# An antibody Fv against a YlbE-like protein

The target is a YlbE-like protein from the Terrabacteria group, possibly a single domain of it.

Target sequence: MTLDLQFKIKENENYLRYLRQHAYWYKTLNRTPWEFKRFEEEVKREYHLSKVDRLERAFNTFEMLEKILVSFQ

Starting Fv: VH: QVQLQQSGPGLVKPSQTLSLTCGISGDSVSSTISVWNWLRQSPSRGLEWLGRTFYYNKWENDYAVSMKSRITINPDTSRNQFSLQLNSVTPEDTAVYYCARNLVDLEGFSSEGFDVWGRGTLVTVSS VL: QSVLTQPPSASGTPGQRVTISCSGSSSNIGIEYVNWYQQVPGKPPKLLIYYNDERYSGVSDRFSGSKSGTSASLAISGLQSEDEADYYCEAYESGSPYVVFGGGTKLTVL

The predicted pose of the binder on its target:
């Protein structure tokens, strides 16, 4: 991964979060750095939903995490 | 002024290997800002991306998941061309095959859609 | 059959504005950019629009693209007889290096 991309990613919490959740992008940004514009669009779309949509997703994520925690505790 | 010249047989028997070649003028197959693609188009399946080859630090390939077991795309730097081989063809592989280029921007970390296309080669797989 | 859904046909008269829709999913149009191609019968596709709404070099400003949710739209204003062609949308599939296409829309200029 180029130094420019590493710097851009380290400065943005959402880029780091998206990378942790989408392992494909670690490999892709190393092999094909021009896909970074594509990566930015995915992050933008994932995290720029309306306030209502974000709350609804957070609720659904929280509910799923509760089920997972109960299952593995 | 970039042009792509396709060649290869238009008739292939089932179970054989389909082989096509795309010659490049006005660009280099080894250009670090060009990506070389194969696609196909049929009435039943429409347009399909098959795979690509490109040079960035080393030669890389990507293939559509559905094709990965049967497809090979190779660059030929001495002839300034790239090829498609598709093994074990069936009549469902009958299509017009296209080679195409997309440009990349290594400083802006972006790419364009397919901006240069070959004229297409109708390949019929006859049973 | 196609991953992205387009109406099979569209029509308009010279001077009208026509839109062609392209419907996908959260794994492609909903999270990835959309490109558009024009294909005249007997010729290969020609790039019109990329990154949802950017016109390729030499493409008339009568063509414009937009995207909302999991759908995209190509608009052609001031319709002309030479606009009669097939139109295809294309998007990357998230988590992969490959693209998916719409089934195409045959535009007839009446």
């Amino acid at each position: 991964m180029t130094l420019d991309l590493q710097f851009k990613i380290k400065e943005n919490e959402n880029y780091l979060r998206y990378l942790r959740q989408h392992a494909y992008w670690y490999k892709t940004l190393n092999r094909t750095p021009w896909e970074f514009k594509r990566f930015e669009e995915e992050v933008k779309r994932e995290y720029h939903l309306s306030k209502v949509d974000r709350l609804e997703r957070a609720f659904n994520t929280f509910e799923m995490l509760e089920k997972i925690l109960v299952s593995f505790q | 002024q970039v042009q792509l010249q396709q060649s290869g047989p238009g008739l292939v028997k089932p179970s054989q290997t389909l082989s096509l070649t795309c010659g490049i003028s006005g660009d280099s197959v080894s250009s670090t800002i060009s990506v070389w693609n194969w696609l196909r188009q049929s009435p039943s399946r429409g347009l399909e991306w098959l795979g690509r080859t490109f040079y960035y630090n080393k030669w890389e390939n990507d293939y559509a998941v559905s094709m990965k077991s049967r497809i090979t795309i190779n660059p030929d730097t001495s002839r300034n061309q790239f090829s498609l081989q598709l093994n074990s063809v069936t009549p469902e592989d009958t299509a017009v095959y296209y080679c195409a280029r997309n440009l990349v921007d290594l400083e802006g970390f972006s790419s364009e859609g397919f901006d240069v296309w070959g004229r297409g080669t109708l390949v019929t797989v006859s049973s | 059959q196609s991953v992205l859904t387009q109406p099979p046909s569209a029509s308009g008269t010279p001077g009208q504005r026509v839109t062609i829709s392209c419907s996908g999913s959260s794994s492609n149009i909903g999270i990835e950019y959309v490109n558009w191609y024009q294909q005249v019968p007997g010729k290969p596709p020609k790039l019109l629009i990329y990154y949802n709404d950017e016109r390729y070099s030499g493409v008339s400003d009568r063509f414009s693209g937009s995207k909302s949710g999991t759908s995209a739209s190509l608009a052609i204003s001031g319709l002309q007889s030479e606009d009669e062609a097939d139109y295809y949308c294309e998007a990357y599939e998230s988590g992969s290096p490959y693209v998916v296409f719409g089934g195409g829309t045959k535009l007839t200029v009446l």

Binder residues carry the prefix H: or L: for the heavy or light chain and are numbered sequentially along each; target residues have no prefix. All structures and changes in binding are computed, not measured.

The site is mostly helical. The heavy chain meets R31, the exposed ring of W34, and a patch formed by D4, L5, P33 and F36. The light chain faces a charged stretch that includes K37, R38, E42 and R45. Each design is made from, and compared with, the best so far, called the template.

## CDR-H2 and CDR-L3

The first design carries H:Y56I and L:S94W and is predicted to underperform the template by far. In the template, H:Y56 lies against P33 and W34, and L:S94 hydrogen-bonds to E42. The variant cannot be placed reliably. Losing a flat ring and replacing a small hydroxyl-bearing side chain with a bulky indole could each be responsible.

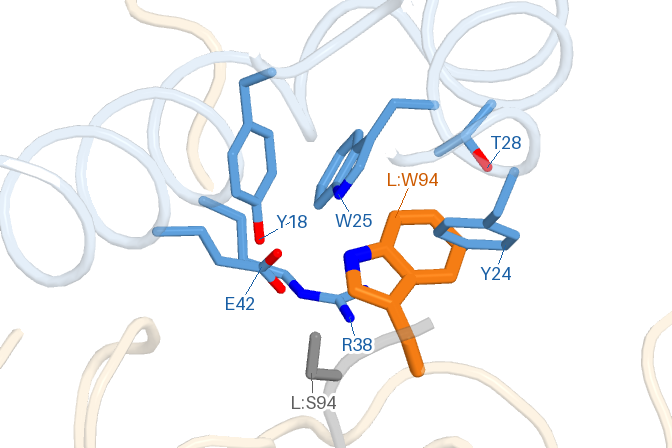
L:S94W near Y24, W25, R38 and E42, overlaid on the template's pose, with the old side chain gray, the new one orange and target residues blue. Each close-up shows one of several predicted models, with close polar atoms joined by dashes; a bond that most other predictions lack is treated as absent in the text.

The interaction made by the H:E60G, L:P97D variant is predicted to lose strength. The H:E60 salt bridge to R31 gives way to a glancing contact, and L:D97 loses the proline's slight touch on R38. Backbone hydrogen bonds from L:E93 and L:S96 to R38 also disappear, as does the L:Y51 contact with K37. The proline may help by holding its loop in shape.

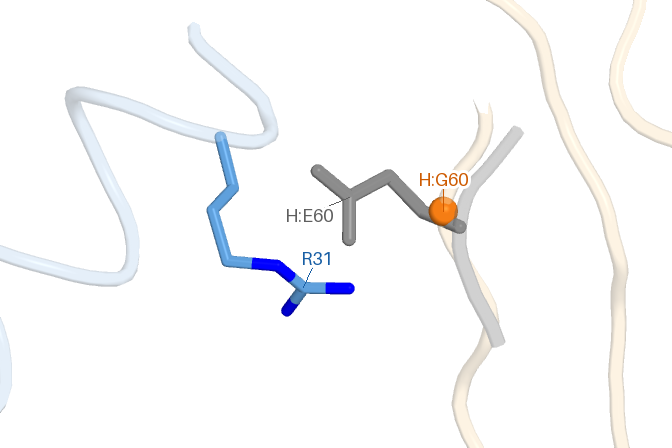
H:E60G beside R31.

For the H:E60N, L:Y92D variant, the modelled interface binds far worse. No dependable pose emerges. Asparagine lacks the charge that pairs with R31, and aspartate, though opposite in charge to R38, lacks the broad face that L:Y92 sets against it.

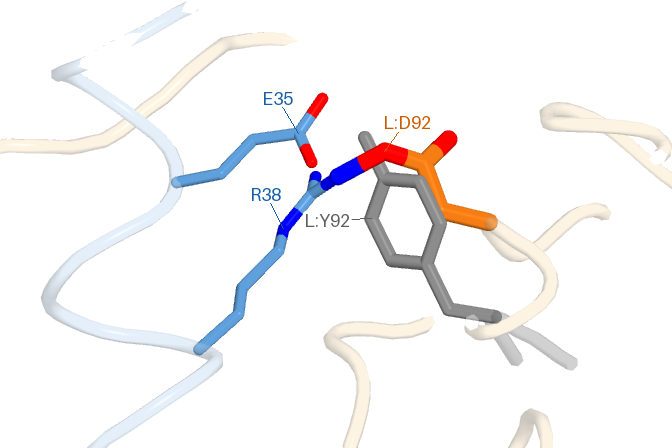
L:Y92D with E35 and R38.

With H:F54L and L:Y92L in place, the binder is expected to fall far below the template. The original rings rest on T32 and W34, and on R38, respectively. The variant's position is uncertain, which suggests that hydrophobicity alone is insufficient at one or both sites.

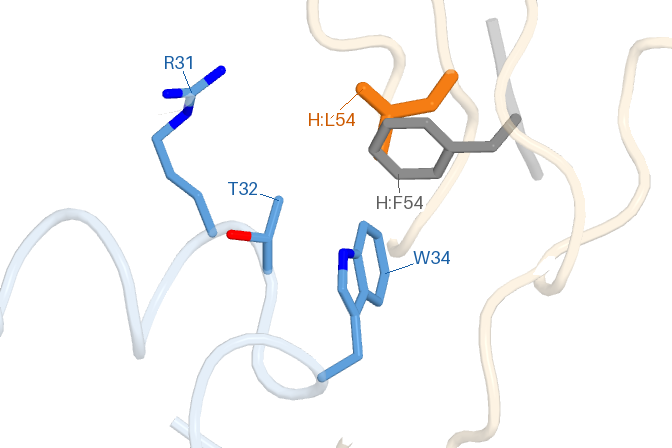
H:F54L with R31, T32 and W34.

## CDR-H3 and the light-chain loops around R38

After H:S110F and L:G95Y, the binder is predicted to hold the target far more loosely. H:S110 sits against K37 and makes a backbone hydrogen bond with W34, while L:G95 grazes Y24, R38 and E42. No clear binding mode remains, perhaps because rings crowd places where the main chain approaches closely.

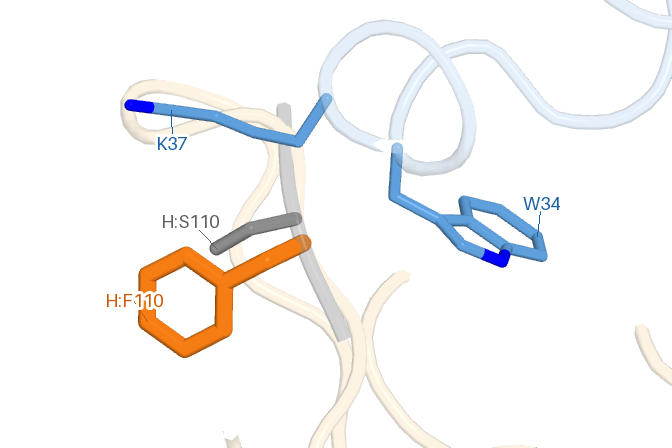
H:S110F with W34 and K37.

The design carrying L:G95Y and L:P97W also falls far short of the template in predicted binding. Both original residues only brush R38, but glycine permits unusual backbone angles and proline restricts them. With the variant's placement unresolved, a distorted or overcrowded loop is only a possibility.

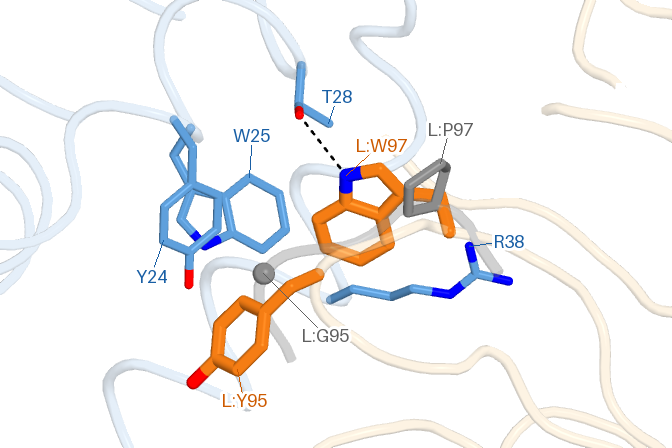
L:P97W and L:G95Y with Y24, W25, T28 and R38.

The L:E32D, L:G95E variant loses much of the template's computed strength. L:E32 forms a salt bridge with R38 while lying near the like-charged E42. Aspartate shortens its reach, and glutamate at L:95 could put another negative charge near E42. The model finds no trustworthy arrangement in which to check either explanation.

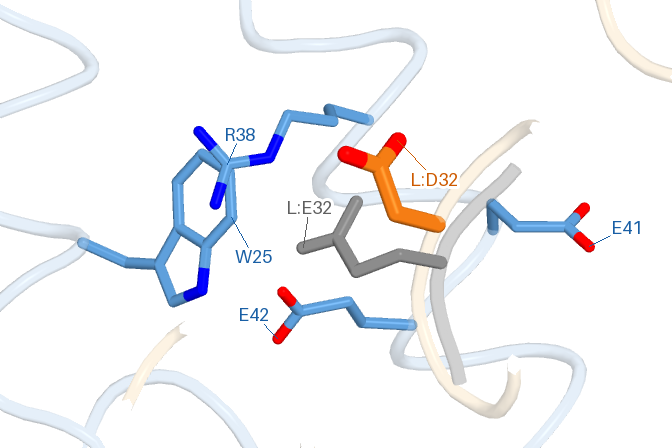
L:E32D overlaid on the template's pose, with W25, R38, E41 and E42.

## CDR-H2 and the light-chain periphery

For H:F54S with L:S96Q, the interface is predicted to bind far worse. Serine removes the ring that covers T32 and W34, and glutamine enlarges a residue whose backbone hydrogen-bonds to R38. The variant has no well-defined pose, so neither effect can be singled out.

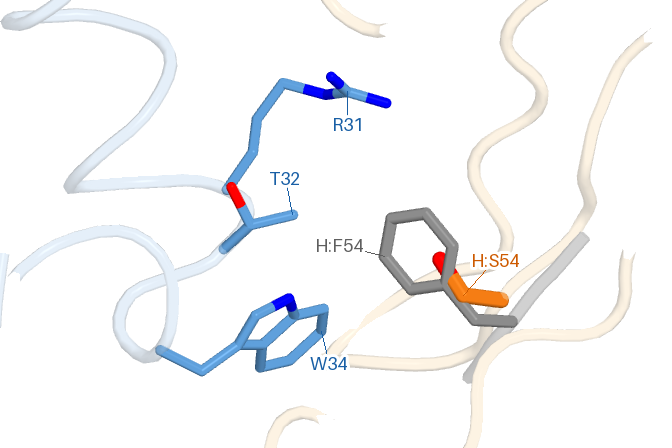
H:F54S overlaid on the template's pose, with R31, T32 and W34.

With H:E60D and L:G30L in place, the binder outperforms the template in the prediction. Aspartate keeps the salt bridge to R31, and leucine, like the glycine before it, only skims R45. The shorter acid may pair with less loss of flexibility, but the contacts do not explain the gain. Both replacements enter the template.

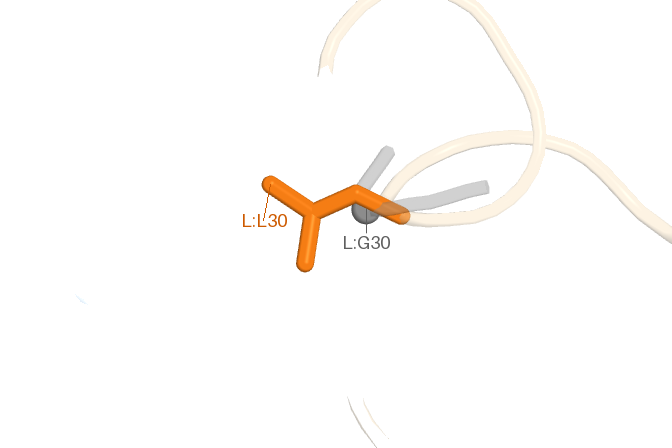
L:G30L, with no target residue close enough to be drawn.

After H:D60Y and L:Y92P, the modelled hold on the target is far looser. The pair removes both the carboxylate that meets R31 and the ring beside R38, leaving no credible pose. Every design so far that drops the acid at H:60 fares worse, although always with a second replacement.

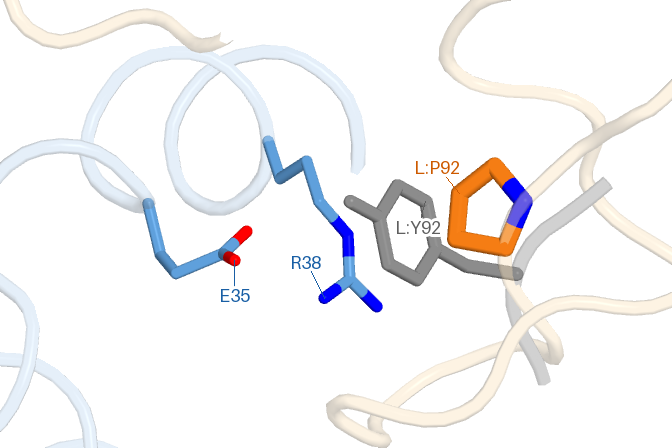
L:Y92P with E35 and R38.

## CDR-H3 and the light-chain contacts

The design carrying H:L106V and H:F109Y is predicted to underperform the template. Tyrosine keeps the ring against L5, P33 and F36, retains the backbone hydrogen bond with K37, and adds hydrogen bonds to T2 and D4. Valine still reaches W34, but H:V35 no longer does. Looser packing around that tryptophan may outweigh the new bonds.

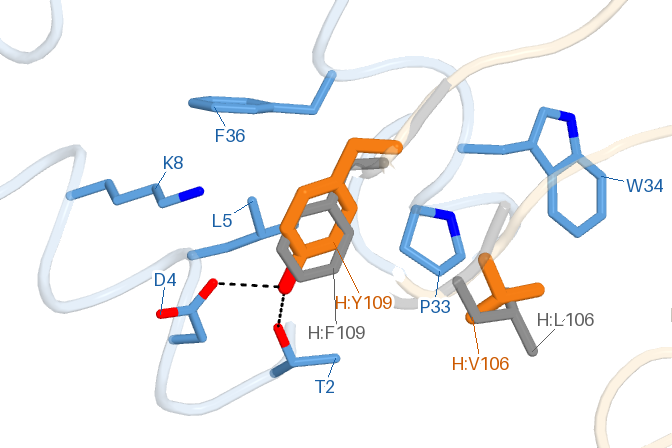
H:F109Y and H:L106V with T2, D4, L5, P33, W34 and F36.

The interaction made by the L:L30G, L:V99T variant gains predicted strength. The restored glycine remains at the fringe of R45, and neither valine nor threonine at L:99 touches the target consistently. Any effect of threonine is presumably indirect, and it cannot be separated from the reversion. This design becomes the template. In its model, H:F109 also reaches K8, and L:Y33 lies along K37, R38 and E41, hydrogen-bonding to the last.

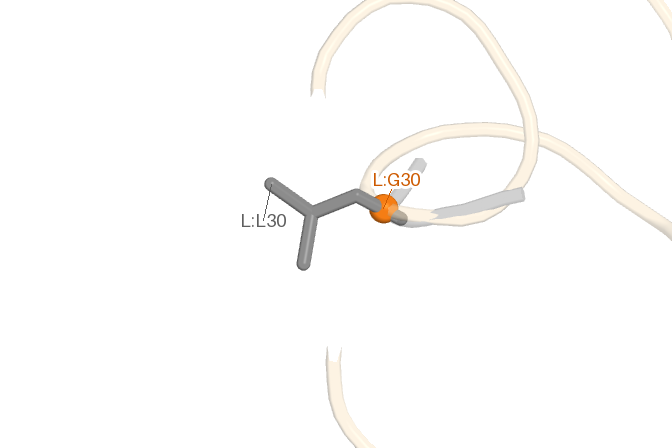
L:L30G, with no target residue near enough to appear.

For the H:F109Y, L:Y92P variant, the computed interface binds worse. Tyrosine hydrogen-bonds to D4 but leaves K8, and proline still touches R38. Elsewhere, the H:R52 salt bridge to E35 is lost, along with contacts from L:E32 to E42 and L:Y33 to K37. Since a pose survives with L:Y92P here, H:D60Y may have contributed to the earlier, larger loss.

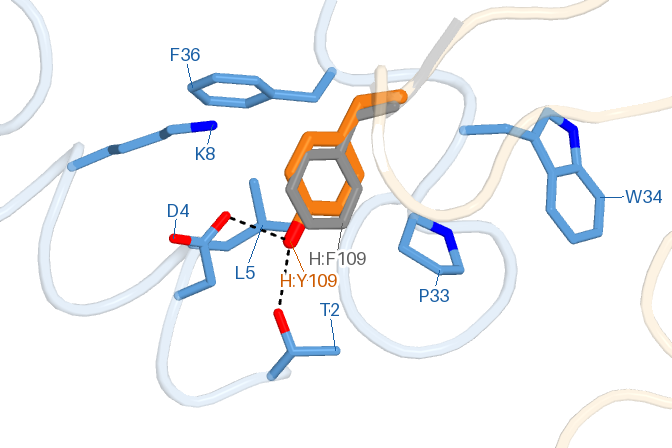
H:F109Y with T2, D4, L5, K8, P33 and F36.

With H:F109Y and L:Y33L in place, the binder is expected to roughly match the template. H:Y109 keeps the phenylalanine's contacts and hydrogen-bonds to T2 and D4. Leucine still lies along K37, R38 and E41, and although it cannot hydrogen-bond to E41, L:N52 now does. These exchanges appear to balance, and the template is retained.

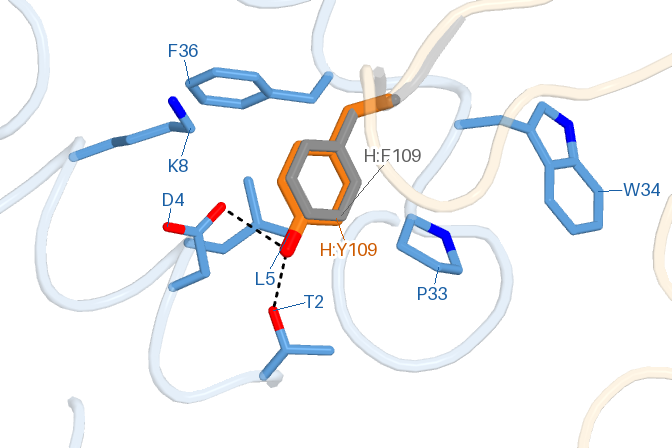
H:F109Y among T2, D4, L5, K8, P33 and F36.

After H:F109I and L:Y33F, the binder is predicted to hold on far more loosely. Its placement becomes unreliable. Because L:Y33 can lose its hydroxyl in the preceding design without a net cost, isoleucine is the likelier cause. A short, branched side chain may fail to span the patch from L5 to F36.

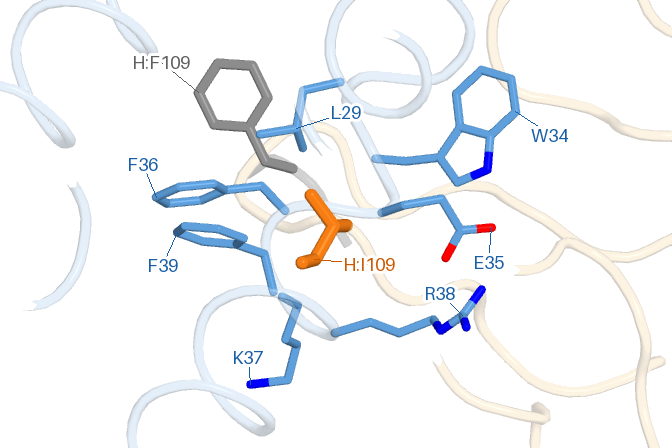
H:F109I overlaid on the template's pose, with W34, E35, F36, K37 and R38.

The design carrying L:Y33L and L:Y92P underperforms the template in modelled binding. Leucine keeps K37 and E41 but loses R38 and the hydrogen bond. Proline remains against R38, while a salt bridge from L:K67 to E41 disappears. H:F109Y and L:Y33L are tolerated together, yet each fares worse with L:Y92P, which points to the proline as the liability.

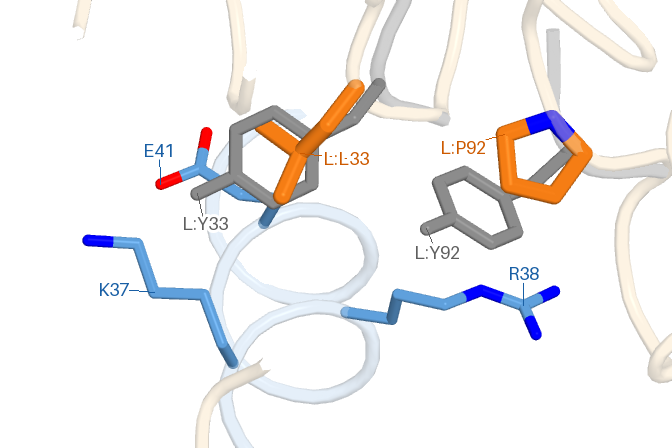
L:Y33L and L:Y92P with K37, R38 and E41.

The H:K58Q, H:F109Y variant keeps about the template's predicted strength. Neither lysine nor glutamine at H:58 makes lasting contact with the target. H:Y109 again bonds to T2 and D4, and L:N52 takes over the E41 hydrogen bond from L:Y33. The added hydroxyl seems to bring little net benefit, perhaps because its bonds merely replace bonds to water. The template is unchanged.

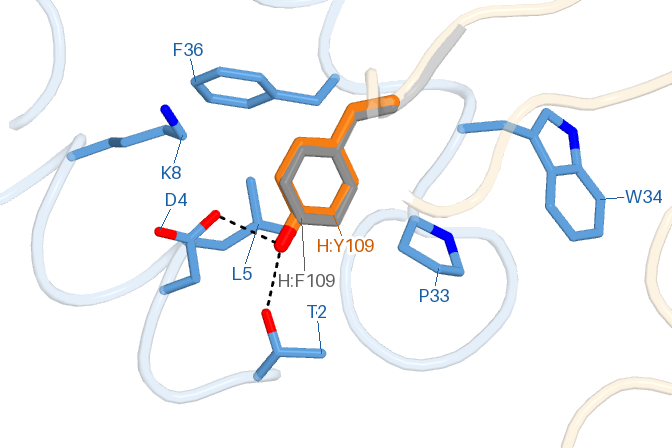
H:F109Y facing T2, D4, L5, K8, P33 and F36.

## The whole interface

The best design differs from the start by H:E60D and L:V99T. It is predicted to bind far better than the starting Fv, with moderate confidence in the modelled interface. Neither replacement is tested alone.

Final Fv: VH: QVQLQQSGPGLVKPSQTLSLTCGISGDSVSSTISVWNWLRQSPSRGLEWLGRTFYYNKWDNDYAVSMKSRITINPDTSRNQFSLQLNSVTPEDTAVYYCARNLVDLEGFSSEGFDVWGRGTLVTVSS VL: QSVLTQPPSASGTPGQRVTISCSGSSSNIGIEYVNWYQQVPGKPPKLLIYYNDERYSGVSDRFSGSKSGTSASLAISGLQSEDEADYYCEAYESGSPYTVFGGGTKLTVL

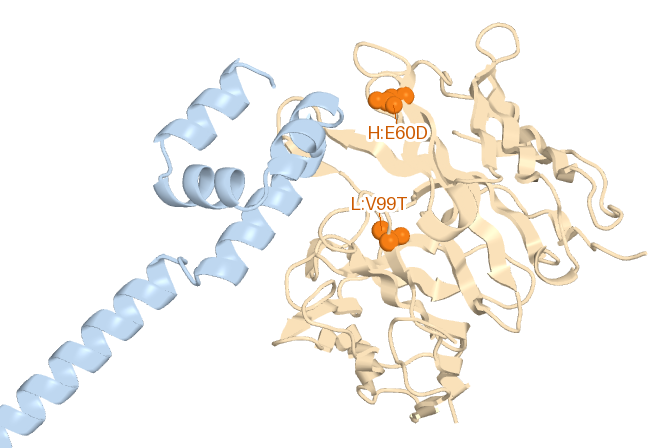
The final complex, with the target pale blue, the binder pale orange and side chains that differ from the start as orange spheres.

On the heavy chain, the predictions favor an acid at H:60, aspartate in the best design, pairing with R31 alongside H:D62, and H:R52 opposite E35. They favor enclosing W34 with rings at H:54 and H:56 and aliphatic side chains at H:35, H:104 and H:106, the last preferably leucine. H:109 appears to need an aromatic ring, either phenylalanine or tyrosine.

On the light chain, they favor surrounding R38 with L:E32, L:Y92 and the backbone of L:E93 and L:S96, with L:S94 bonding to E42. L:33 can accept leucine, at least alongside H:F109Y.

Since all replacements come in pairs, the cautions are inferences. The predictions weigh against removing the acid at H:60, giving up the rings at H:54, H:56, H:109 or L:92, replacing L:P97, and enlarging H:S110 or the small residues from L:94 to L:96.